The binder covers a largely hydrophobic, mostly helical surface of an IrrE N-terminal-like domain-containing protein, along with an adjoining loop. It is a 93-residue minibinder that meets this surface with its third and fourth helices. Every structure here is a prediction and every outcome is inferred from those models, with nothing measured.

Target sequence: MKHGHATASTYHPWRMLRTDWAHVELEHTDDIPCGRLADTNGIDHIRMRRRLYQVERRCALAHELIHLERGNTGECSPALQAEASREAARWLIPWEQLLAAVRWSRGESELADELWVTVPILRARTGALRAVELMEIAFAVHDAHYIMPGDE

Starting binder: MKEEEIEKLKKKALEEVEKYLDEIGLSPDKQKKIIKAVKKIVKKMKDISAEELKELLIEMYNSLGPKIISPVNFILLMKIIAKYYSKIKKVAK

Predicted complex (target, then binder):
């Protein structure tokens, strides 16, 4: 991975769009509810704002693909939006990549950059963790007896 | 001698935490609350086990809450605390 051995595969929302969701139309438009980067009808159409940075496009696409996977049509509640963000964050930031990035990063922005996600997605990932899991991350990357992948 | 080195490490731990909290831009009120909690833990470091330290850190996080310190910033804070705990226990051996 970025500071050592990479995980074998990386979640790739653009590849998923081209393969699993090939019939979904992606429209670039600013005719989207204020404060949103993208939305979807939950069936066959995604709208995405123009002039987004690539990292924003990646995260927004991942979020909307969750809505498509779950068949979330119509106006989604704040709870459904939050759940979509948490699920997208789990796919965008696997546990092992989070551990590896925390080892080398000293700040939130640096950590988000290393993981190639937006800060809101990073916050969705880490905010879903219990205090015990946060502590495990901090101690695992410091501990000289680092746990080997798959020893869980 | 050992006690002097341990006290120097405790001071360095608090200094590094203060610098970190300032660098991430927390308000003075939030910094004060976090520093107060960290000081209590630092005072005990020599005399507690790693498992007890982890319990105190979990309690600190739950007491402060995400409004005071975000999960990411708490991870990074705990990295600093873990580093100095290891150093202090090596000296106290």

All residues named with numbers above 100 belong to the target, and the rest to the binder. At the start, helix 3 lies across the target's Ala131, Val132, Leu134, Met135 and Phe139, while helix 4 runs from Thr126 past the Ser105–Gly107 loop to His142. Each variant is built on and compared with the parent, the best design so far.

With A82L+K90R, computed binding goes up. Ala82 on helix 4 already touches the target's Phe139 and His142, and leucine keeps both while reaching Ala138. A larger nonpolar side chain plausibly fills this spot better, although nearby Leu53 and Leu57 lose contact with Phe139. Position 90 makes no steady contact as lysine or arginine, so Leu82 is the likelier contributor, but the swaps are not separated. This variant becomes the parent.

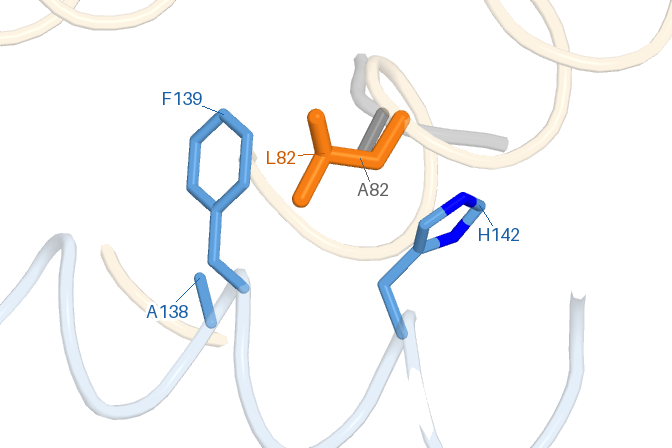
A82L beside Ala138, Phe139 and His142, with the old side chain in gray, the new one in orange and target residues in blue. Each close-up shows one of several predicted models, with close polar atoms joined by dashes; the discussion ignores those that don't recur across predictions.

E3K+E23K leaves computed binding about level. Both charge reversals lie on helix 1, away from the main interface. Lys3 has no lasting contact with the target and Lys23 only grazes Arg106, which may explain the indifference. The parent stays.

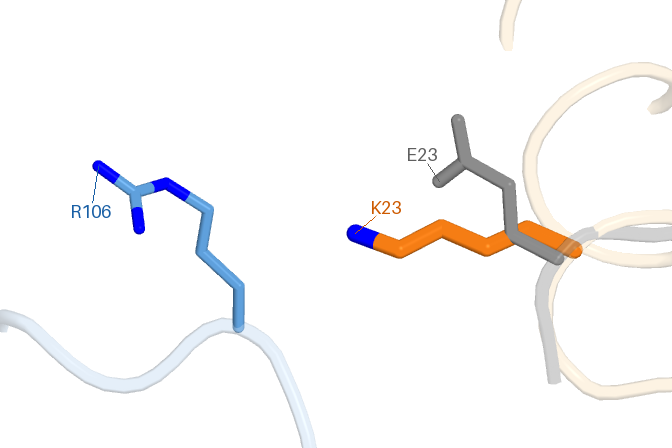
E23K near the target's Arg106.

The predicted effect of S49R+F74P is strongly negative. Loop position 49 stays clear of the target. Phe74 rests against Leu134 and Met135, and proline still touches both and adds Ala131, but the binder shifts and loses contacts with Met135 and Thr126 elsewhere. Proline lacks a backbone NH and may distort this part of helix 4. Neither swap is kept.

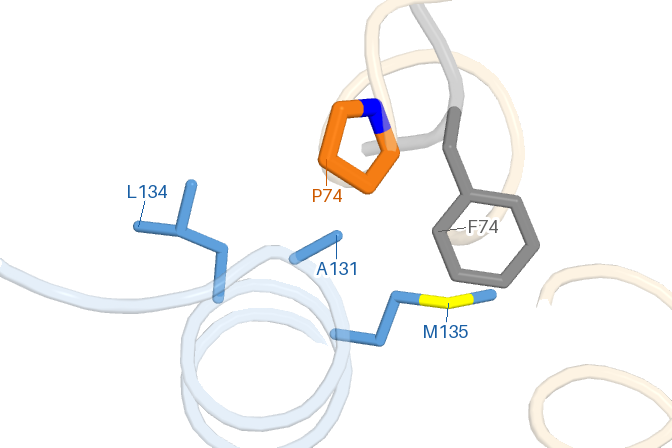
F74P with Ala131, Leu134 and Met135, the old binder overlaid on the new pose.

I75P+L76A is predicted to impair binding severely. In the parent, Ile75 sits against Leu134 and Ile137, and Leu76 against Gly107. The variant cannot be placed reliably on the target, so its contacts are unknown. Another helical proline and the loss of hydrophobic bulk are both plausible causes, and the pair is dropped.

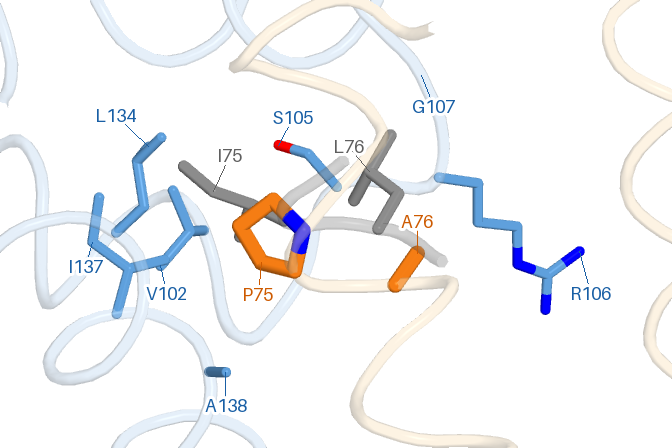
I75P+L76A, with the target's Ser105–Gly107 loop, Leu134 and Ile137.

For I58L+P71Q, the predicted effect is roughly neutral. Leu58 on helix 3 keeps Ala131 and Met135 but gives up Val132. At the start of helix 4, Gln71 retains proline's contacts with Thr126 and Leu134 and adds a hydrogen bond to the Gly127 backbone. That bond may only repay the cost of taking a polar group out of water. The parent is unchanged.

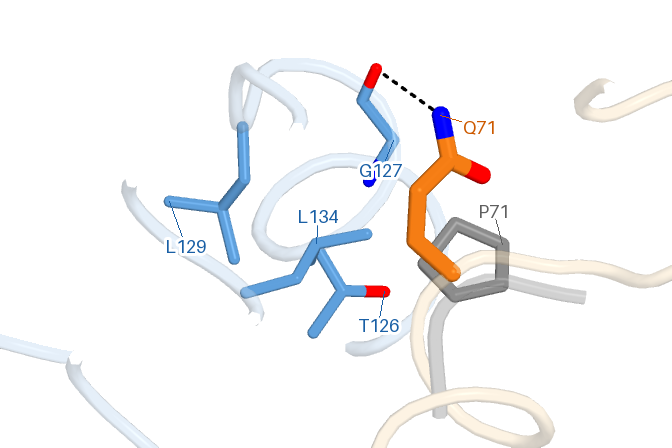
P71Q near Thr126, Gly127 and Leu134.

Computed binding goes down with A50L+F74L. Ala50 on helix 3 hardly reaches Phe139, whereas leucine lies against it. Leu74 holds Leu134 but loses the phenylalanine's contact with Met135. This trade does not reveal which swap is costly, and both are set aside.

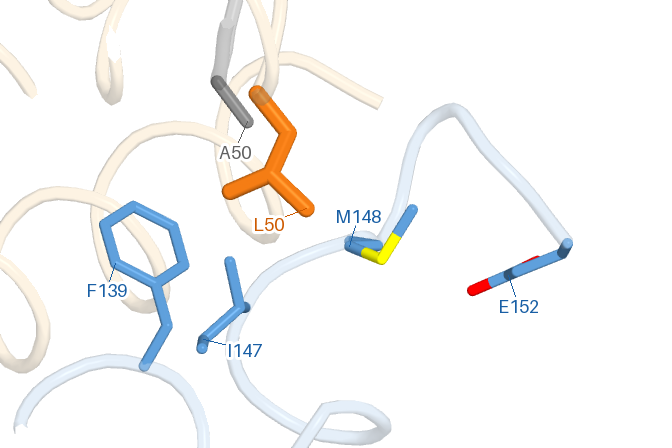
A50L beside the target's Phe139.

P71L+L76S has a large negative predicted effect. Pro71 had touched Thr126 and Leu134, and Leu76 had touched Gly107, but no dependable model of the new complex emerges. This also happened when position 76 shrank to alanine, which casts suspicion on the serine without clearing Leu71. The parent stands.

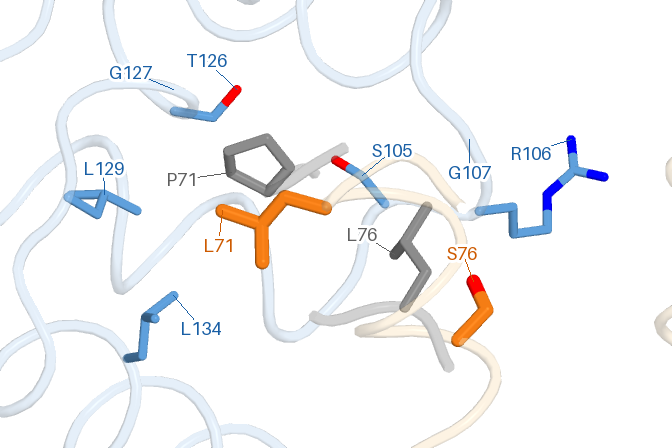
P71L+L76S, with Gly107, Thr126, Gly127 and Leu134.

A50H+V72N makes little difference to computed binding. His50 settles against Phe139. On helix 4, Val72 contacts Glu108, Leu111, Leu122 and Thr126, and asparagine gives up Leu111 while hydrogen bonding to Glu108 and Thr126. This mixed polar and nonpolar patch seems to accept either chemistry. Neither swap is adopted.

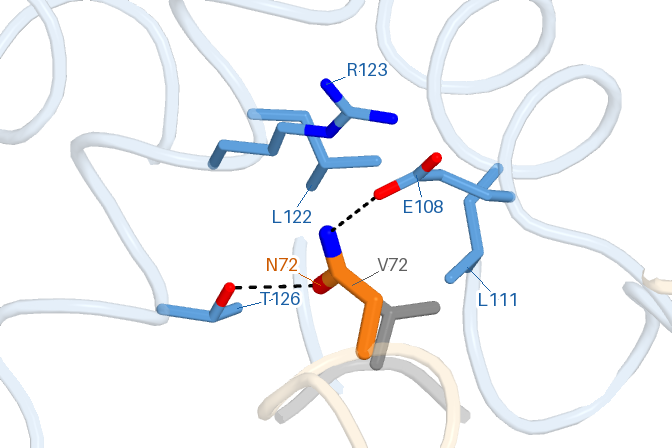
V72N among Glu108, Leu111, Leu122 and Thr126.

Under L76S+L82S, computed binding goes down sharply. Ser76 leaves Gly107 and only brushes Arg106, while Ser82 keeps His142 but loses Ala138 and Phe139. Small polar side chains probably leave both sites underfilled, though the loss cannot be divided between them. The parent keeps its leucines.

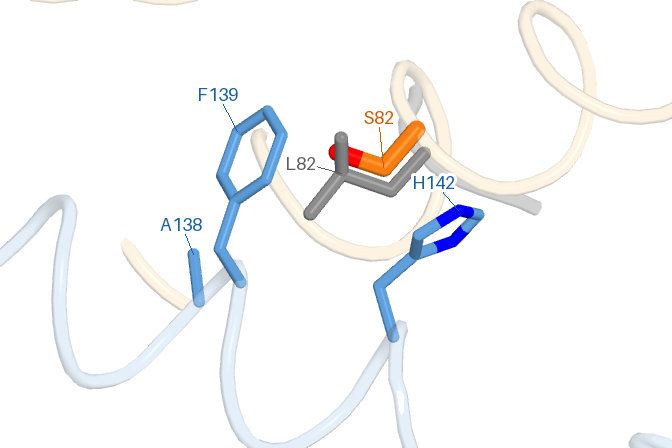
L82S with Ala138, Phe139 and His142.

Y20F+L82Q is predicted to impair binding. Position 20 on helix 1 skims Arg106 with either ring. Gln82 stays against Phe139 and hydrogen bonds to His142, but no longer reaches Ala138. The new bond apparently does not make up for leucine's nonpolar fit, and the variant is discarded.

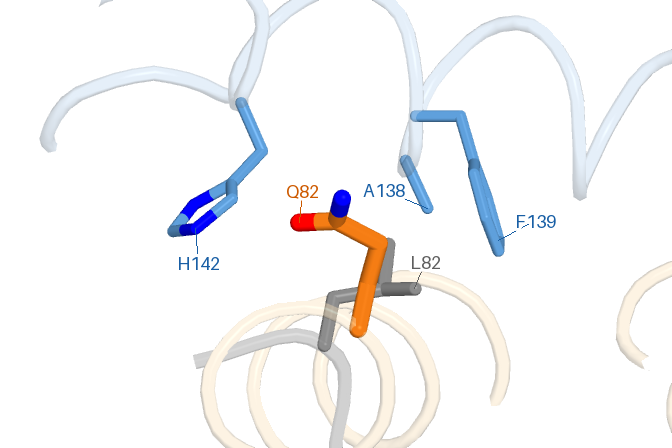
L82Q with Ala138, Phe139 and His142.

M78F+L82H sends computed binding far down. Met78, midway along helix 4, spans Met135 and Ala138, while phenylalanine touches only Met135. His82 keeps Phe139 and His142 but also loses Ala138. Rigid rings may fit around this small target residue less well than aliphatic chains do. The parent is retained.

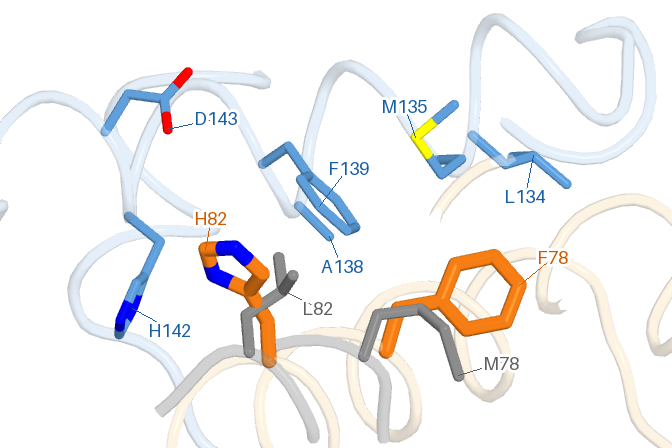
M78F+L82H near Met135, Ala138, Phe139 and His142.

The predicted effect of K79N+K83A is negative and large. Lys79 reaches from helix 4 to hydrogen bond with the backbone of Val102, Arg103 and Ser105, where a target helix ends and its exposed carbonyls suit a positive charge. The shorter, neutral asparagine bonds only to Val102. Lys83 makes just glancing contact with His142 and Tyr146, so position 79 is the likelier cause. Both lysines stay.

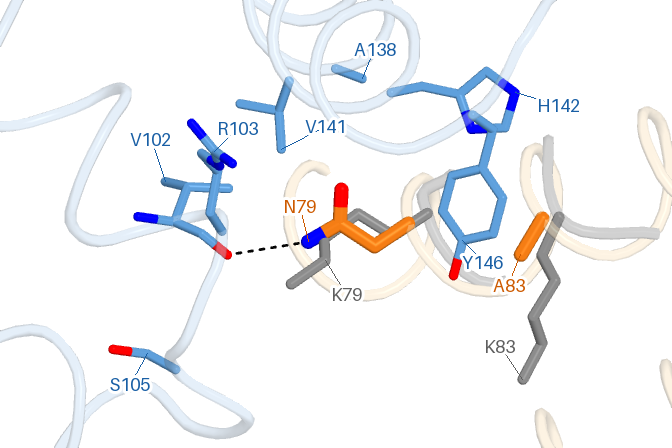
K79N+K83A, with Val102, Arg103, Ser105, His142 and Tyr146.

D22K+L76F is predicted to improve binding. Position 22 on helix 1 has no steady target contact before or after. Where Leu76 touches only Gly107, phenylalanine spreads over Ser105, Arg106, Gly107 and Leu111. Glycine leaves the loop backbone accessible to a flat ring, and better coverage here would fit the poor predictions with alanine and serine. Phe76 is not tested alone, however. Both swaps pass into the new parent.

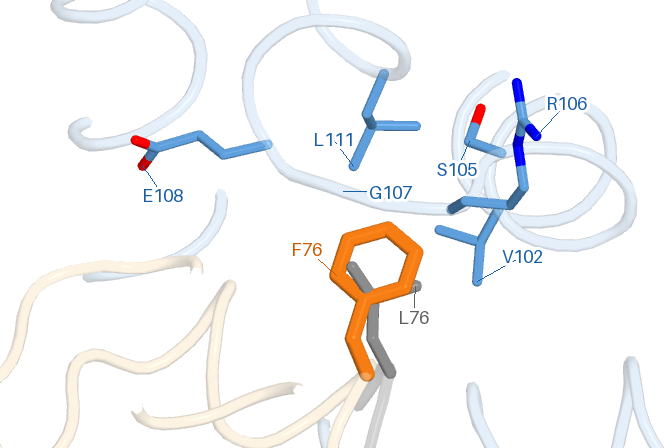
L76F against Ser105, Arg106, Gly107 and Leu111.

With A50L+K87M, the predicted effect is negative. Leu50 again gains contact with Phe139, while Met87, late in helix 4, loses the contact that lysine makes with Pro149 in this parent. That loss may matter, but A50L has now accompanied a decline with different partners and could itself be unfavorable. Neither is carried forward.

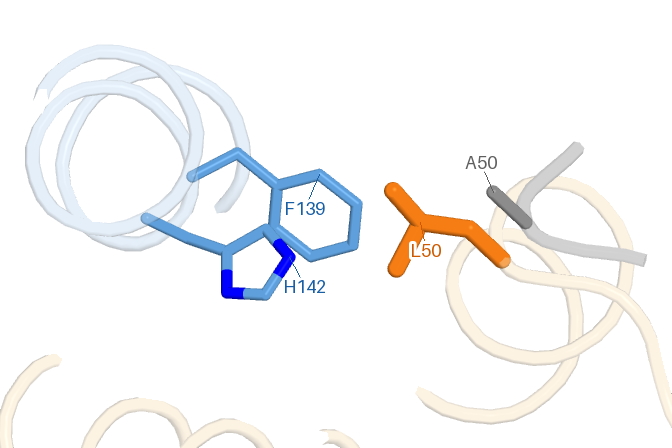
A50L near Phe139 and His142.

Computed binding goes down steeply for K79E+R90F. Glu79 touches Val141 and His142 but loses all of lysine's backbone hydrogen bonds, as expected of a carboxylate that cannot donate to carbonyls. Phe90 keeps the Met148 contact that Arg90 makes in this parent and adds Pro149. Together with the asparagine result, this points to position 79. The parent remains.

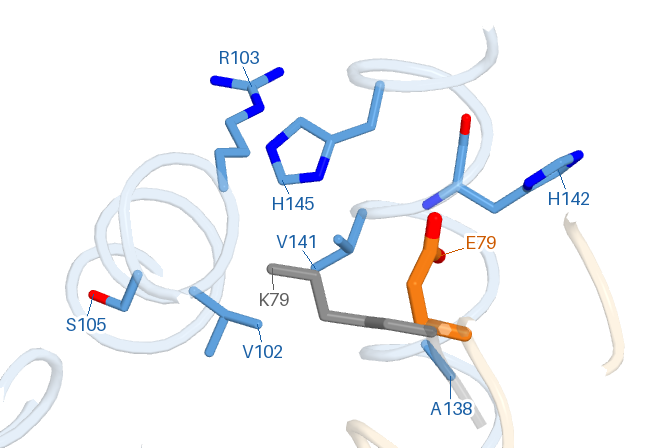
K79E with Val102, Arg103, Ser105, Val141 and His142.

P71S+R90I has essentially no predicted effect. Ser71 stays against Thr126 and Leu134, hydrogen bonding to the Thr126 side chain and the backbone of Thr126 and Gly127. Ile90 loses Met148. Either both positions are tolerant or a gain offsets a loss, and the swaps are not taken up.

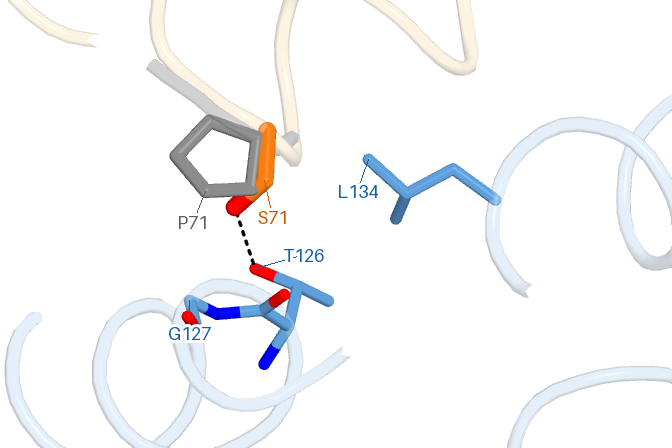
P71S beside Thr126, Gly127 and Leu134.

Computed binding holds steady with I58V+Y61F. Val58 keeps Ala131, Val132 and Met135, and Phe61 keeps Ala131 and Leu134. The removed carbon and hydroxyl appear dispensable to this hydrophobic face of helix 3. The parent is left as it is.

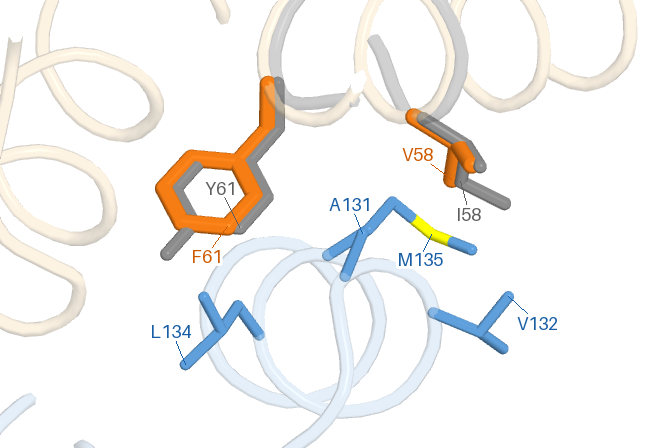
I58V+Y61F against Ala131, Val132, Leu134 and Met135.

The best design overall carries D22K+L76F+A82L+K90R. Its predicted binding is far better than that of the starting binder, and its interface is modelled with confidence.

Final binder: MKEEEIEKLKKKALEEVEKYLKEIGLSPDKQKKIIKAVKKIVKKMKDISAEELKELLIEMYNSLGPKIISPVNFIFLMKIILKYYSKIKRVAK

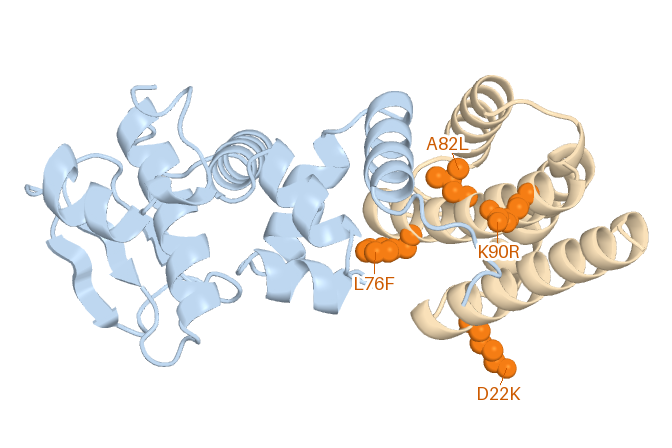
The final complex, with the target in pale blue, the binder in pale orange and the changed side chains as orange spheres.

For this target, the predictions favor a binder whose helix 4 carries the key side chains, though the paired swaps make each assignment an inference. Position 76 does best with a large aromatic ring over the Ser105–Gly107 loop and Leu111. Position 79 favors a long, positive donor such as lysine for the backbone of Val102, Arg103 and Ser105. Position 82 favors leucine against Ala138, Phe139 and His142. Phe74, Ile75 and Met78 are best kept as the hydrophobic cover for Leu134 through Ala138, supported by nonpolar residues at 58 and 61, where conservative swaps are tolerated. Positions 71 and 72 accept polar side chains without a net predicted gain.

The predictions argue against proline at 74 or 75, small residues at 76, short or acidic residues at 79, polar residues at 82 and leucine at 50. An added hydrogen bond or contact is not enough to raise computed binding, especially when it comes at the expense of nonpolar fit.